# Antibody Fv design against a Shimia VOC family protein

The target is a VOC family protein from an unclassified Shimia, possibly a single domain of it: MALAALTNIITLSISVSDRHASAAWFEEKLGFTLRYHLDDVGWSELNTKTDGVILGMGEQAEPKPGNCVPVFGVEDMEAARSALEAANVRFDGPTQEIPEMVKLATFYDPDNNAFMLAQDLSSQ

The starting Fv, numbered sequentially along each chain (H: heavy, L: light): VH: EVQLVESGGSVVQPGRALRLSCAASGITLSRYFMYWVRQAPGKGLEWLGVIFRSGSKAYYADSVKGRFTISRDNSKNTLYLQMNSLRIEDTAVYYCAKAEDNFFNLYANMDVWGQGTTVTVSS VL: QSVLTQPRSVSGSPGQSVTISCTGTSSVLGGDSYVSWYQQHPGKAPKFMIYDNYKRASGVPDRFSGSKSGNTASLIISGLQAEDEADYYCSSDIRFLVLVFGGGTQLTVL

Structure prediction before any mutation:
Amino acid sequence: MALAALTNIITLSISVSDRHASAAWFEEKLGFTLRYHLDDVGWSELNTKTDGVILGMGEQAEPKPGNCVPVFGVEDMEAARSALEAANVRFDGPTQEIPEMVKLATFYDPDNNAFMLAQDLSSQ
Amino acid sequence: EVQLVESGGSVVQPGRALRLSCAASGITLSRYFMYWVRQAPGKGLEWLGVIFRSGSKAYYADSVKGRFTISRDNSKNTLYLQMNSLRIEDTAVYYCAKAEDNFFNLYANMDVWGQGTTVTVSS
Amino acid sequence: QSVLTQPRSVSGSPGQSVTISCTGTSSVLGGDSYVSWYQQHPGKAPKFMIYDNYKRASGVPDRFSGSKSGNTASLIISGLQAEDEADYYCSSDIRFLVLVFGGGTQLTVL
């Protein structure tokens, strides 16, 4: 039985230098479609061709190669985080919250690969 | 090289208004949350507020809420602080600062600061 | 008055270590927050030194380190040098993008 209750949504998050240009690139090359741009926080999402898989793009001035982080959805961040911490899963600091949008937490596997949990707080 | 340069500080009477500017070079300002911080003579640092990347939203310290307005013109790479109903207690050096370039990171850091502009409110 | 409490002053001799504390309530500095530290020399703008409780900003000497335990964050300066004489401020977010500074600590190198 899994310790954390994940939803059926995964977001593949990457850092890009220009979210609007990257959205156009993925639309042209891979047929992804725009979900939305949130310019105030520098975030965009594309639908991929795979049900339940979203491509998320955060904007950074100088993104590094190999920056993709898988983000697993949760209904209850506190419960999921508590269960994983009780099993000695290492997290990178406290749960972060963008009000009315998302809770985020970064954790690591035994090889120090980074992953995130995300709880959707939006009403859309 | 990233630089932030504040301007517009002066000596004004209580009740008057003043507008400060913060010009950025070496960065595209629209990528960053931007902050205003002040420091009264002989006192510590006081956070004043933050403006979101597009300028549509800002948060303020209680001490200035309703009197100060943060705005930005991303096409001019410039941040502004409009100060209305100035009080003697608003006498300070005013700094602009940019948020660290963090993907998915919400913690408090101001990695580049301007050198400040001085506002003196006296009768 | 800040919700983050720092000692007004600390002192040390060259070559020694000093610790500057920053204390808050469990709601501010409990396990849910990140602390940054800033150095300010007289007449100068603050300089970004430590973030994420312990990480050094670019160009900061390794004699500066940070930690957080319980409701207290600490800036540790080892191998104290004369140029370390400055004011030091901690900061933390009290909510999304809303920050608070500690009252500041004057470090004197004797």
């Amino acid at each position: 039985m899994a310790l954390a209750a994940l939803t059926n949504i995964i977001t593949l998050s990457i850092s890009v230098s220009d979210r609007h240009a990257s959205a156009a690139w993925f639309e042209e090359k891979l047929g992804f479609t725009l979900r939305y741009h949130l310019d105030d926080v520098g975030w965009s999402e594309l639908n991929t061709k795979t049900d339940g898989v979203i491509l998320g793009m955060g904007e950074q001035a100088e993104p590094k190669p190999g920056n993709c982080v898988p983000v697993f959805g949760v209904e209850d961040m506190e419960a999921a985080r508590s269960a994983l911490e009780a099993a000695n899963v290492r997290f990178d600091g406290p749960t972060q919250e963008i009000p009315e949008m998302v809770k985020l937490a970064t954790f690591y596997d035994p090889d120090n690969n980074a992953f995130m949990l995300a709880q959707d707080l939006s009403s859309q | 090289e990233v630089q932030l340069v504040e301007s517009g500080g002066s000596v004004v009477q209580p009740g008057r208004a003043l507008r400060l500017s913060c010009a950025a070079s070496g960065i595209t300002l629209s990528r960053y949350f931007m902050y205003w911080v002040r420091q009264a003579p002989g006192k510590g640092l006081e956070w004043l507020g933050v403006i979101f990347r597009s300028g549509s939203k800002a948060y303020y310290a209680d001490s200035v809420k309703g009197r100060f307005t943060i705005s930005r013109d991303n096409s001019k790479n410039t941040l502004y602080l409009q100060m209305n109903s100035l009080r003697i207690e608003d006498t300070a050096v005013y700094y602009c600062a940019k948020a660290e370039d963090n993907f998915f990171n919400l913690y408090a850091n101001m990695d580049v600061w301007g050198q400040g502009t001085t506002v003196t409110v006296s009768s | 008055q800040s919700v983050l409490t720092q000692p007004r002053s600390v002192s040390g001799s060259p070559g020694q270590s000093v610790t500057i504390s920053c204390t808050g309530t469990s709601s501010v500095l409990g396990g849910d927050s990140y602390v940054s530290w800033y150095q300010q020399h007289p007449g100068k703008a603050p300089k970004f030194m430590i973030y994420d409780n312990y990480k050094r900003a670019s160009g900061v000497p390794d004699r500066f380190s940070g930690s957080k335990s319980g409701n207290t964050a600490s800036l540790i300066i080892s191998g104290l040098q004369a140029e370390d004489e400055a004011d030091y401020y901690c900061s933390s977010d009290i909510r999304f993008l809303v920050l608070v500074f500690g009252g500041g600590t004057q470090l004197t190198v004797l």

All structures and binding effects here are computed predictions, not measurements.

## CDR-H1, CDR-L1 and the CDR3 loops

With H:R31K, L:D32Y and L:D93Q in place, the binder is predicted to bind about as well as the starting design, which remains the baseline. H:Lys31 keeps the arginine's hydrogen bond to the backbone of target Ser17 and trades contact with Ala61 for a salt bridge to Glu59 (unprefixed residues are the target's). L:Tyr32 reaches beyond Pro94 to the helix bearing Arg81 and Glu85, while L:93 makes no lasting contact in either form. The added contacts bring no evident gain.

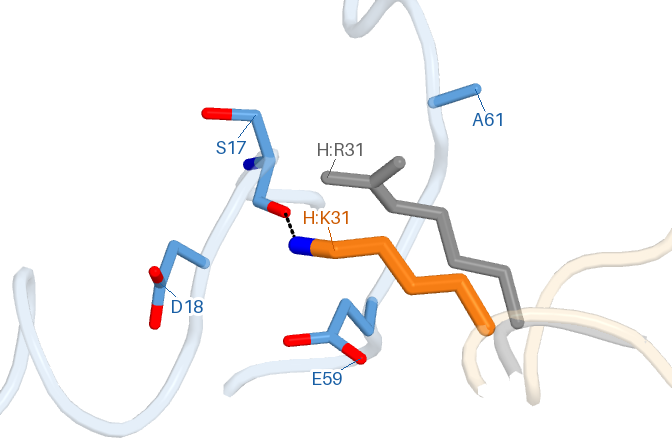
H:R31K beside target Ser17, Glu59 and Ala61, with the old side chain gray, the new one orange and target residues blue. Throughout, dashed lines are the polar contacts of just the one model drawn; some don't hold up in repeat predictions, and the text doesn't count them.

The H:F52Y, H:F104M and L:D32V variant looks like a large step backward in predicted binding. In the baseline, H:Phe52 rests against Asp40, L:Asp32 against Pro94, and H:Phe104 against Ser13, Trp43, Leu104 and Met116. A flexible methionine may fill that largely hydrophobic patch less well than a ring, but the variant cannot be placed reliably on the target, so the cause stays open.

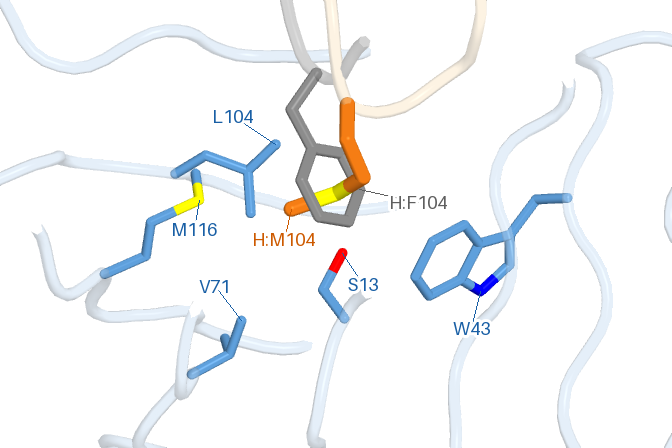
H:F104M with target Ser13, Trp43, Leu104 and Met116.

For the H:Y107R and L:F96L variant, the predicted strength of binding shrinks sharply. Two aromatic rings go: H:Tyr107 only grazes Gln96, while L:Phe96 lies against the nonpolar Ile98 and Pro99. Again the modelled binding position is too uncertain to yield new contacts, and the substitutions are dropped.

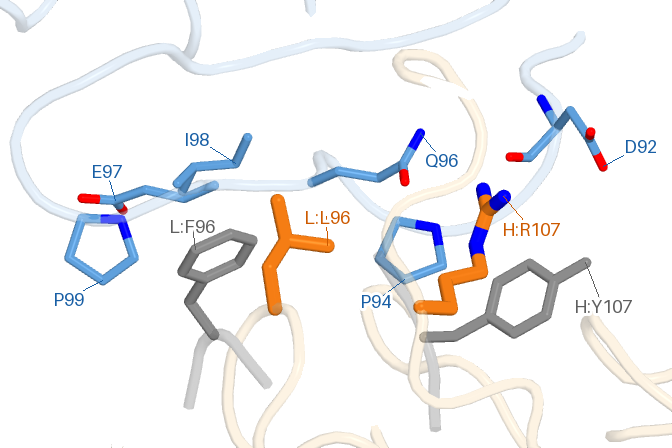
L:F96L and H:Y107R near target Pro94, Gln96, Ile98 and Pro99.

## The Asp40 loop and the flanking contacts

With H:S54A and H:S56K in place, the binder is predicted to bind better, and this variant becomes the baseline. Both serines hydrogen bond to Asp40 through their side chains. Without those hydroxyls, the CDR-H2 backbone does the work: H:Ala54 keeps its main-chain bond, and H:Gly55, H:Lys56 and H:Lys57 now bond to Asp40 too. The loop seems to cradle the carboxylate, which may outweigh the lost contact between H:Phe33 and Val41. The new lysine forms no salt bridge.

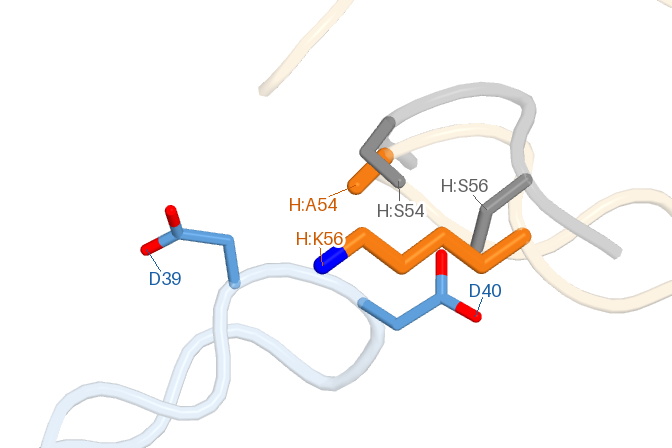
H:S54A and H:S56K beside target Asp39 and Asp40.

The L:D32Y and L:F96Y variant looks like a step backward in the prediction. In this baseline L:Asp32 has a salt bridge with Arg81, although it also sits near the like-charged Glu85. Tyrosine gives up the bridge for a hydrogen bond to Glu85, and L:Tyr96 touches Glu97 and Ile98 instead of Ile98 and Pro99. The bridge may be the more valuable contact. That would fit the earlier neutral variant containing L:D32Y, whose baseline had no bridge to lose.

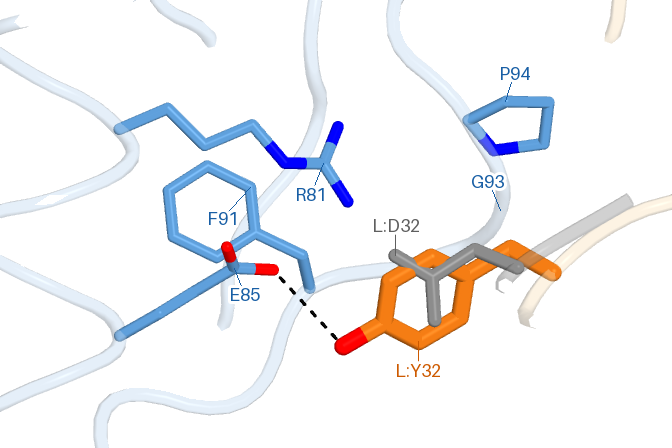
L:D32Y with target Arg81, Glu85, Gly93 and Pro94.

For the H:R31D and H:K56R variant, predicted binding weakens. H:Arg56 holds Asp40 just as the lysine does, so the charge reversal is the likelier cause. H:Arg31, which by now pairs with Glu59 as well as contacting Ser17 and Ala61, gives way to an aspartate that loses these contacts and faces Glu59 with the same charge. H:Arg53 picks up a salt bridge to Glu59, apparently without making up the difference.

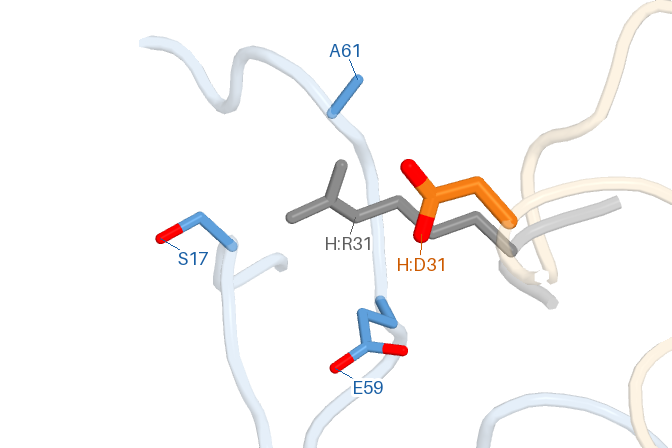
H:R31D near target Ser17, Glu59 and Ala61.

With H:F33L and H:F103D in place, the binder is expected to bind worse. H:Phe33 only brushes Asp40 and Val41, and leucine makes no lasting contact. H:Asp103 hydrogen bonds to Ser15 and Gln60 but leaves Val41 and Trp43, which the phenylalanine covers. Polar bonds may be poor compensation for that hydrophobic contact, and the salt bridge from H:Arg31 to Glu59 also disappears.

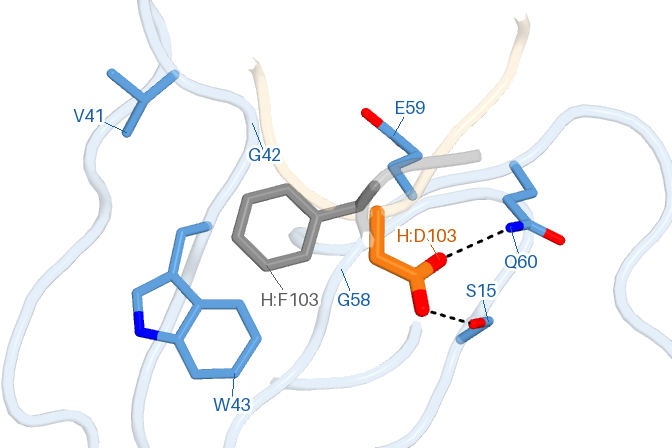
H:F103D among target Ser15, Val41, Trp43, Gly58 and Gln60.

The H:K57M and L:D93Q variant looks like an improvement in predicted binding, and both substitutions enter the baseline. H:Met57 preserves the backbone bond to Asp40, which needs no charged side chain. L:Gln93 hydrogen bonds to Gln96, where the aspartate has no stable partner, while H:Arg31 loses its bridge to Glu59. The new bond may help, but the same glutamine made no lasting contact in the first variant, so neither substitution can be credited alone.

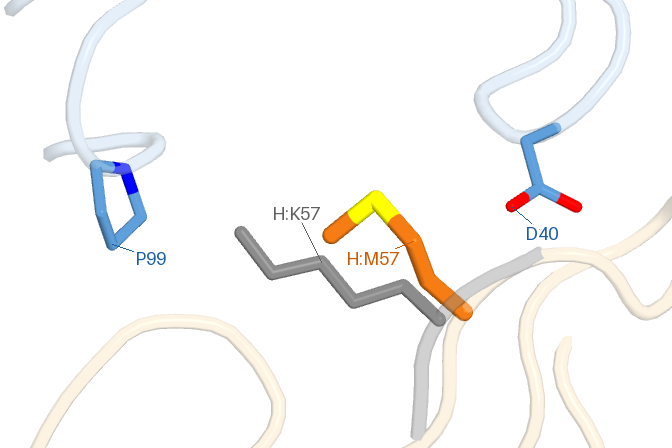
H:K57M with target Asp40 and Pro99.

## The Arg81 helix and the heavy-chain loops

For the H:F103P and L:D32Y variant, the modelled strength of binding shrinks. H:Phe103 touches only Gly58 in this baseline, and proline extends that contact to Glu59 and Gln60, though it also constrains the CDR-H3 backbone. At Glu59, H:Arg31 regains its salt bridge and H:Arg53 loses a hydrogen bond. L:Tyr32 again exchanges the Arg81 bridge for a bond to Glu85, plausibly at a net cost.

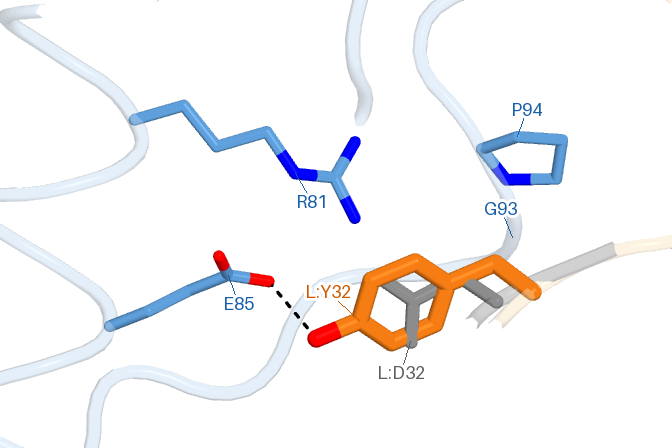
L:D32Y beside target Arg81, Glu85 and Pro94.

With H:F52L and L:D32Y in place, the binder is predicted to bind far worse. H:Phe52 spans Asp40 and Val41, whereas leucine reaches only Asp40. L:Tyr32 loses the Arg81 bridge and this time has no bond to Glu85 in return. The drop exceeds those of the other L:D32Y variants, which suggests that the broad ring at H:52 matters too.

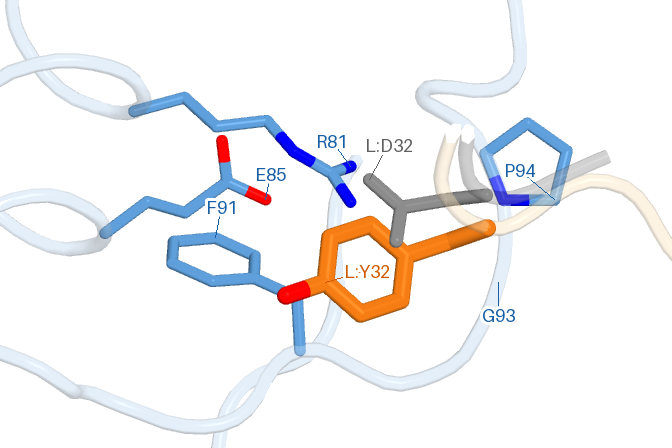
L:D32Y near target Arg81, Glu85, Phe91 and Pro94.

The H:D101N and H:F104Y variant looks like a major step backward in the prediction. H:Asp101 lies against Gln60 and hydrogen bonds to the Ala61 backbone, and asparagine, despite its similar shape, keeps neither contact. H:Tyr104 retains the ring's contacts and adds Leu104 and a hydrogen bond to Ser13. The lost carboxylate is the more visible suspect, although burying a hydroxyl could also be costly.

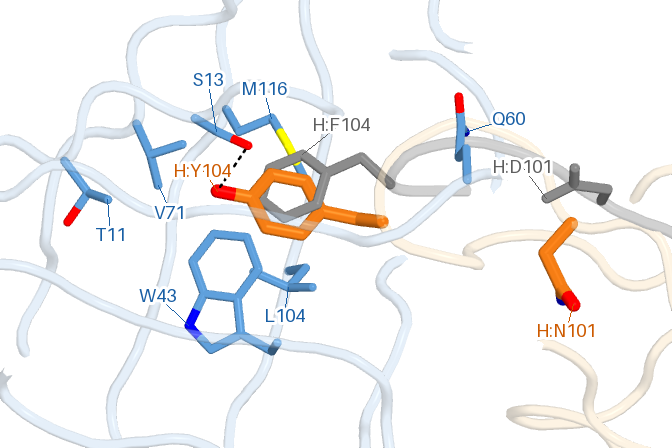
H:F104Y and H:D101N with target Ser13, Trp43, Gln60, Leu104 and Met116.

For the H:Y32L and H:K56E variant, predicted binding falls steeply. H:Tyr32 has only a glancing contact with Ala61, which leucine loses. H:Glu56 keeps the backbone bond to Asp40 but sets a negative charge beside it. Repulsion is a reasonable explanation, since serine, lysine and arginine all sit here without that conflict, but the tyrosine may also help shape CDR-H1.

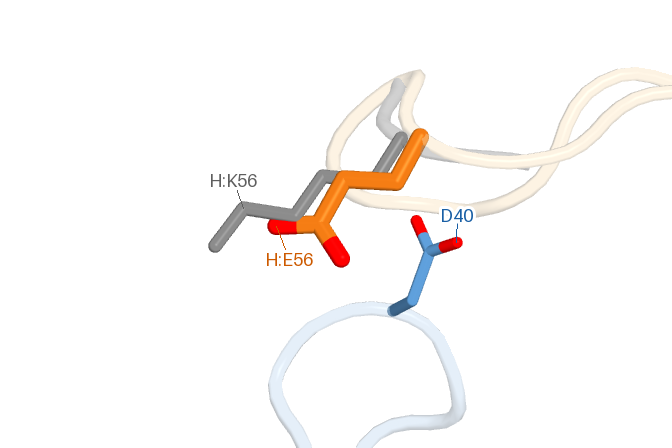
H:K56E beside target Asp40.

## The Glu59–Glu62 stretch and the Asp92–Gln96 edge

With H:S30R, H:R31K and H:N102A in place, the binder is predicted to bind better, and all three are carried forward. H:Ser30 has no regular partner, whereas H:Arg30 forms a salt bridge with Glu59. H:Lys31 keeps the Ser17 backbone bond and adds contact with Ala61. H:102 only skims Gln60 in either form, but neighboring H:Asp101 gains contact with Ala61 and a bond to the Glu62 backbone. A closer fit along this acidic stretch may explain the gain, despite lost contacts with Val41 and Ile98.

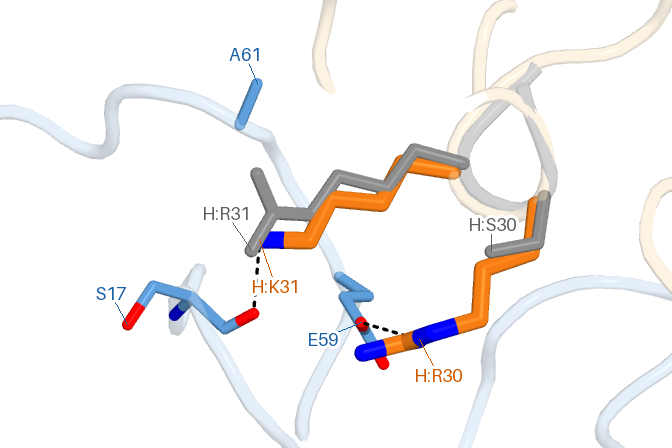
H:R31K and H:S30R with target Ser17, Glu59 and Ala61.

The H:G55Y and H:Y107T variant looks like a large step backward in modelled binding. H:Tyr55 loses the glycine's backbone bond to Asp40, and the bond from H:Lys56 goes too, perhaps because the turn needs glycine's flexibility. In this baseline H:Tyr107 bonds to the Asp92 backbone and lies against Pro94 and Gln96, while the shorter threonine just reaches Gln96. Either loss could account for the drop.

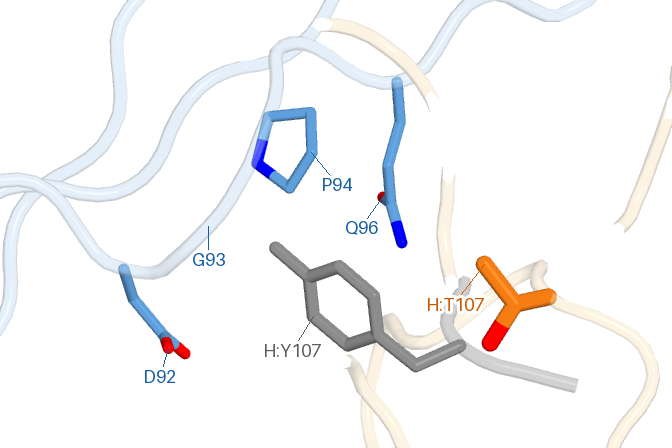
H:Y107T near target Asp92, Pro94 and Gln96.

For the H:D101S and H:A102S variant, the expected strength of binding declines. H:Asp101 contacts Gln60 and Ala61 and hydrogen bonds to the main chain at Ala61 and Glu62, and serine retains none of this. H:Ser102 settles against Gln60, and H:Phe103 gains contacts with Ile98 and Leu104, but these seem not to replace the carboxylate's hold.

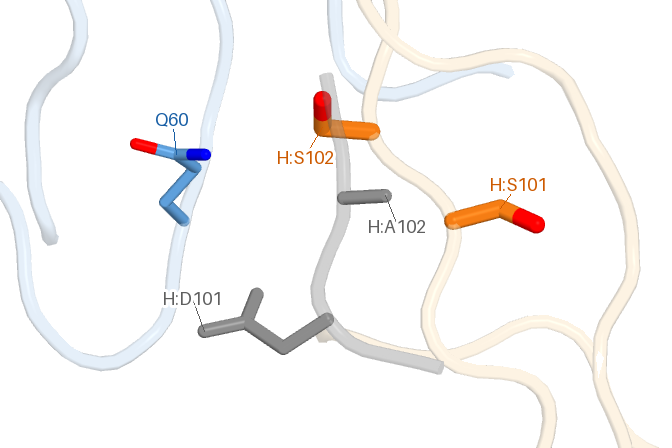
H:D101S and H:A102S near target Gln60, with the old binder laid onto the new pose.

With H:D101L and H:L106T in place, the binder is predicted to bind far worse. Leucine has no side-chain hydrogen bond acceptor and, like asparagine and serine, loses the contacts of H:Asp101. H:Leu106 lies against Gln96 and Leu104, whereas threonine keeps only a faint contact with Gln96. The recurring decline on replacing H:Asp101 points to that position, although it is never changed alone.

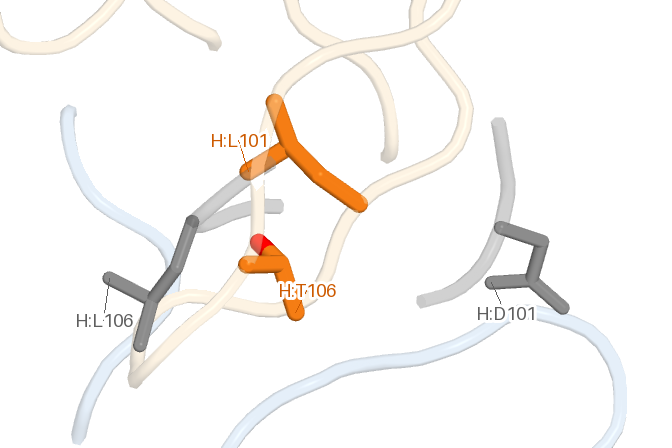
H:D101L and H:L106T, with the old binder laid onto the new pose.

The H:L106N and L:Y34H variant looks like a wash in the prediction, and the baseline stands. H:Asn106 loses the leucine's contacts, and L:His34 stays against Asp92 and Gly93 without the tyrosine's hydrogen bonds. The contacts do not explain why this costs so little. The result does suggest that H:Leu106 is dispensable, adding to the case against H:D101L in the previous variant.

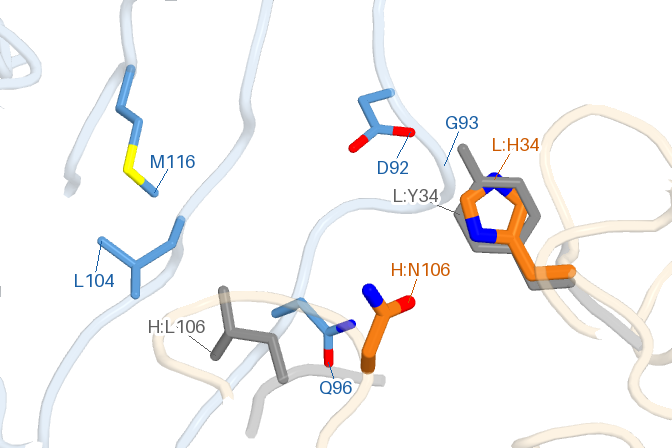
L:Y34H and H:L106N with target Asp92, Gly93, Gln96 and Leu104.

## The interface as a whole

The best design carries H:S30R, H:R31K, H:S54A, H:S56K, H:K57M, H:N102A and L:D93Q. It is predicted to bind far better than the start, with a confidently modelled interface.

Its sequence is: VH: EVQLVESGGSVVQPGRALRLSCAASGITLRKYFMYWVRQAPGKGLEWLGVIFRAGKMAYYADSVKGRFTISRDNSKNTLYLQMNSLRIEDTAVYYCAKAEDAFFNLYANMDVWGQGTTVTVSS VL: QSVLTQPRSVSGSPGQSVTISCTGTSSVLGGDSYVSWYQQHPGKAPKFMIYDNYKRASGVPDRFSGSKSGNTASLIISGLQAEDEADYYCSSQIRFLVLVFGGGTQLTVL

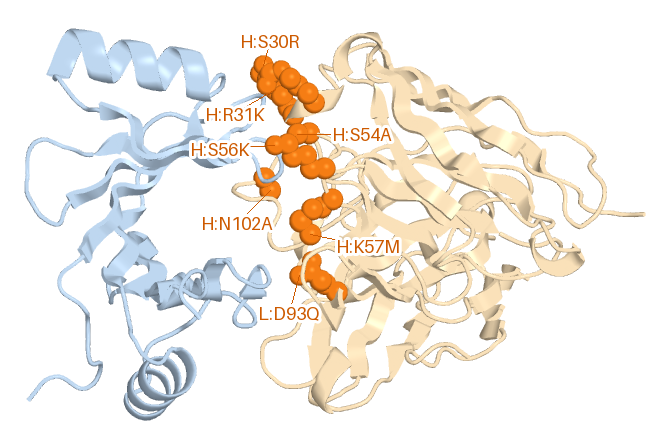
The whole final complex, with the target pale blue, the binder pale orange and side chains that differ from the start as orange spheres.

The predictions favor a CDR-H2 backbone that wraps Asp40 from H:53 to H:57, with alanine at H:54, glycine at H:55, lysine at H:56 and H:Phe52 alongside. Near Glu59 they favor positive side chains at H:30 and H:31, together with aspartate at H:101 to bond to the Ala61–Glu62 backbone. On the light chain, they favor L:Asp32 opposite Arg81 and L:Gln93 opposite Gln96.

The less polar surfaces appear to suit aromatic rings: H:Phe104 at Trp43 and Leu104, H:Tyr107 at Pro94, and L:Phe96 at Ile98 and Pro99. H:106 and L:34 seem more tolerant. Every variant changes several residues at once, so these preferences are inferences. The predictions argue against acidic side chains at H:31 or H:56, bulk at H:55, replacing H:Asp101, and giving up the Arg81 salt bridge or a ring's hydrophobic contact for extra hydrogen bonds.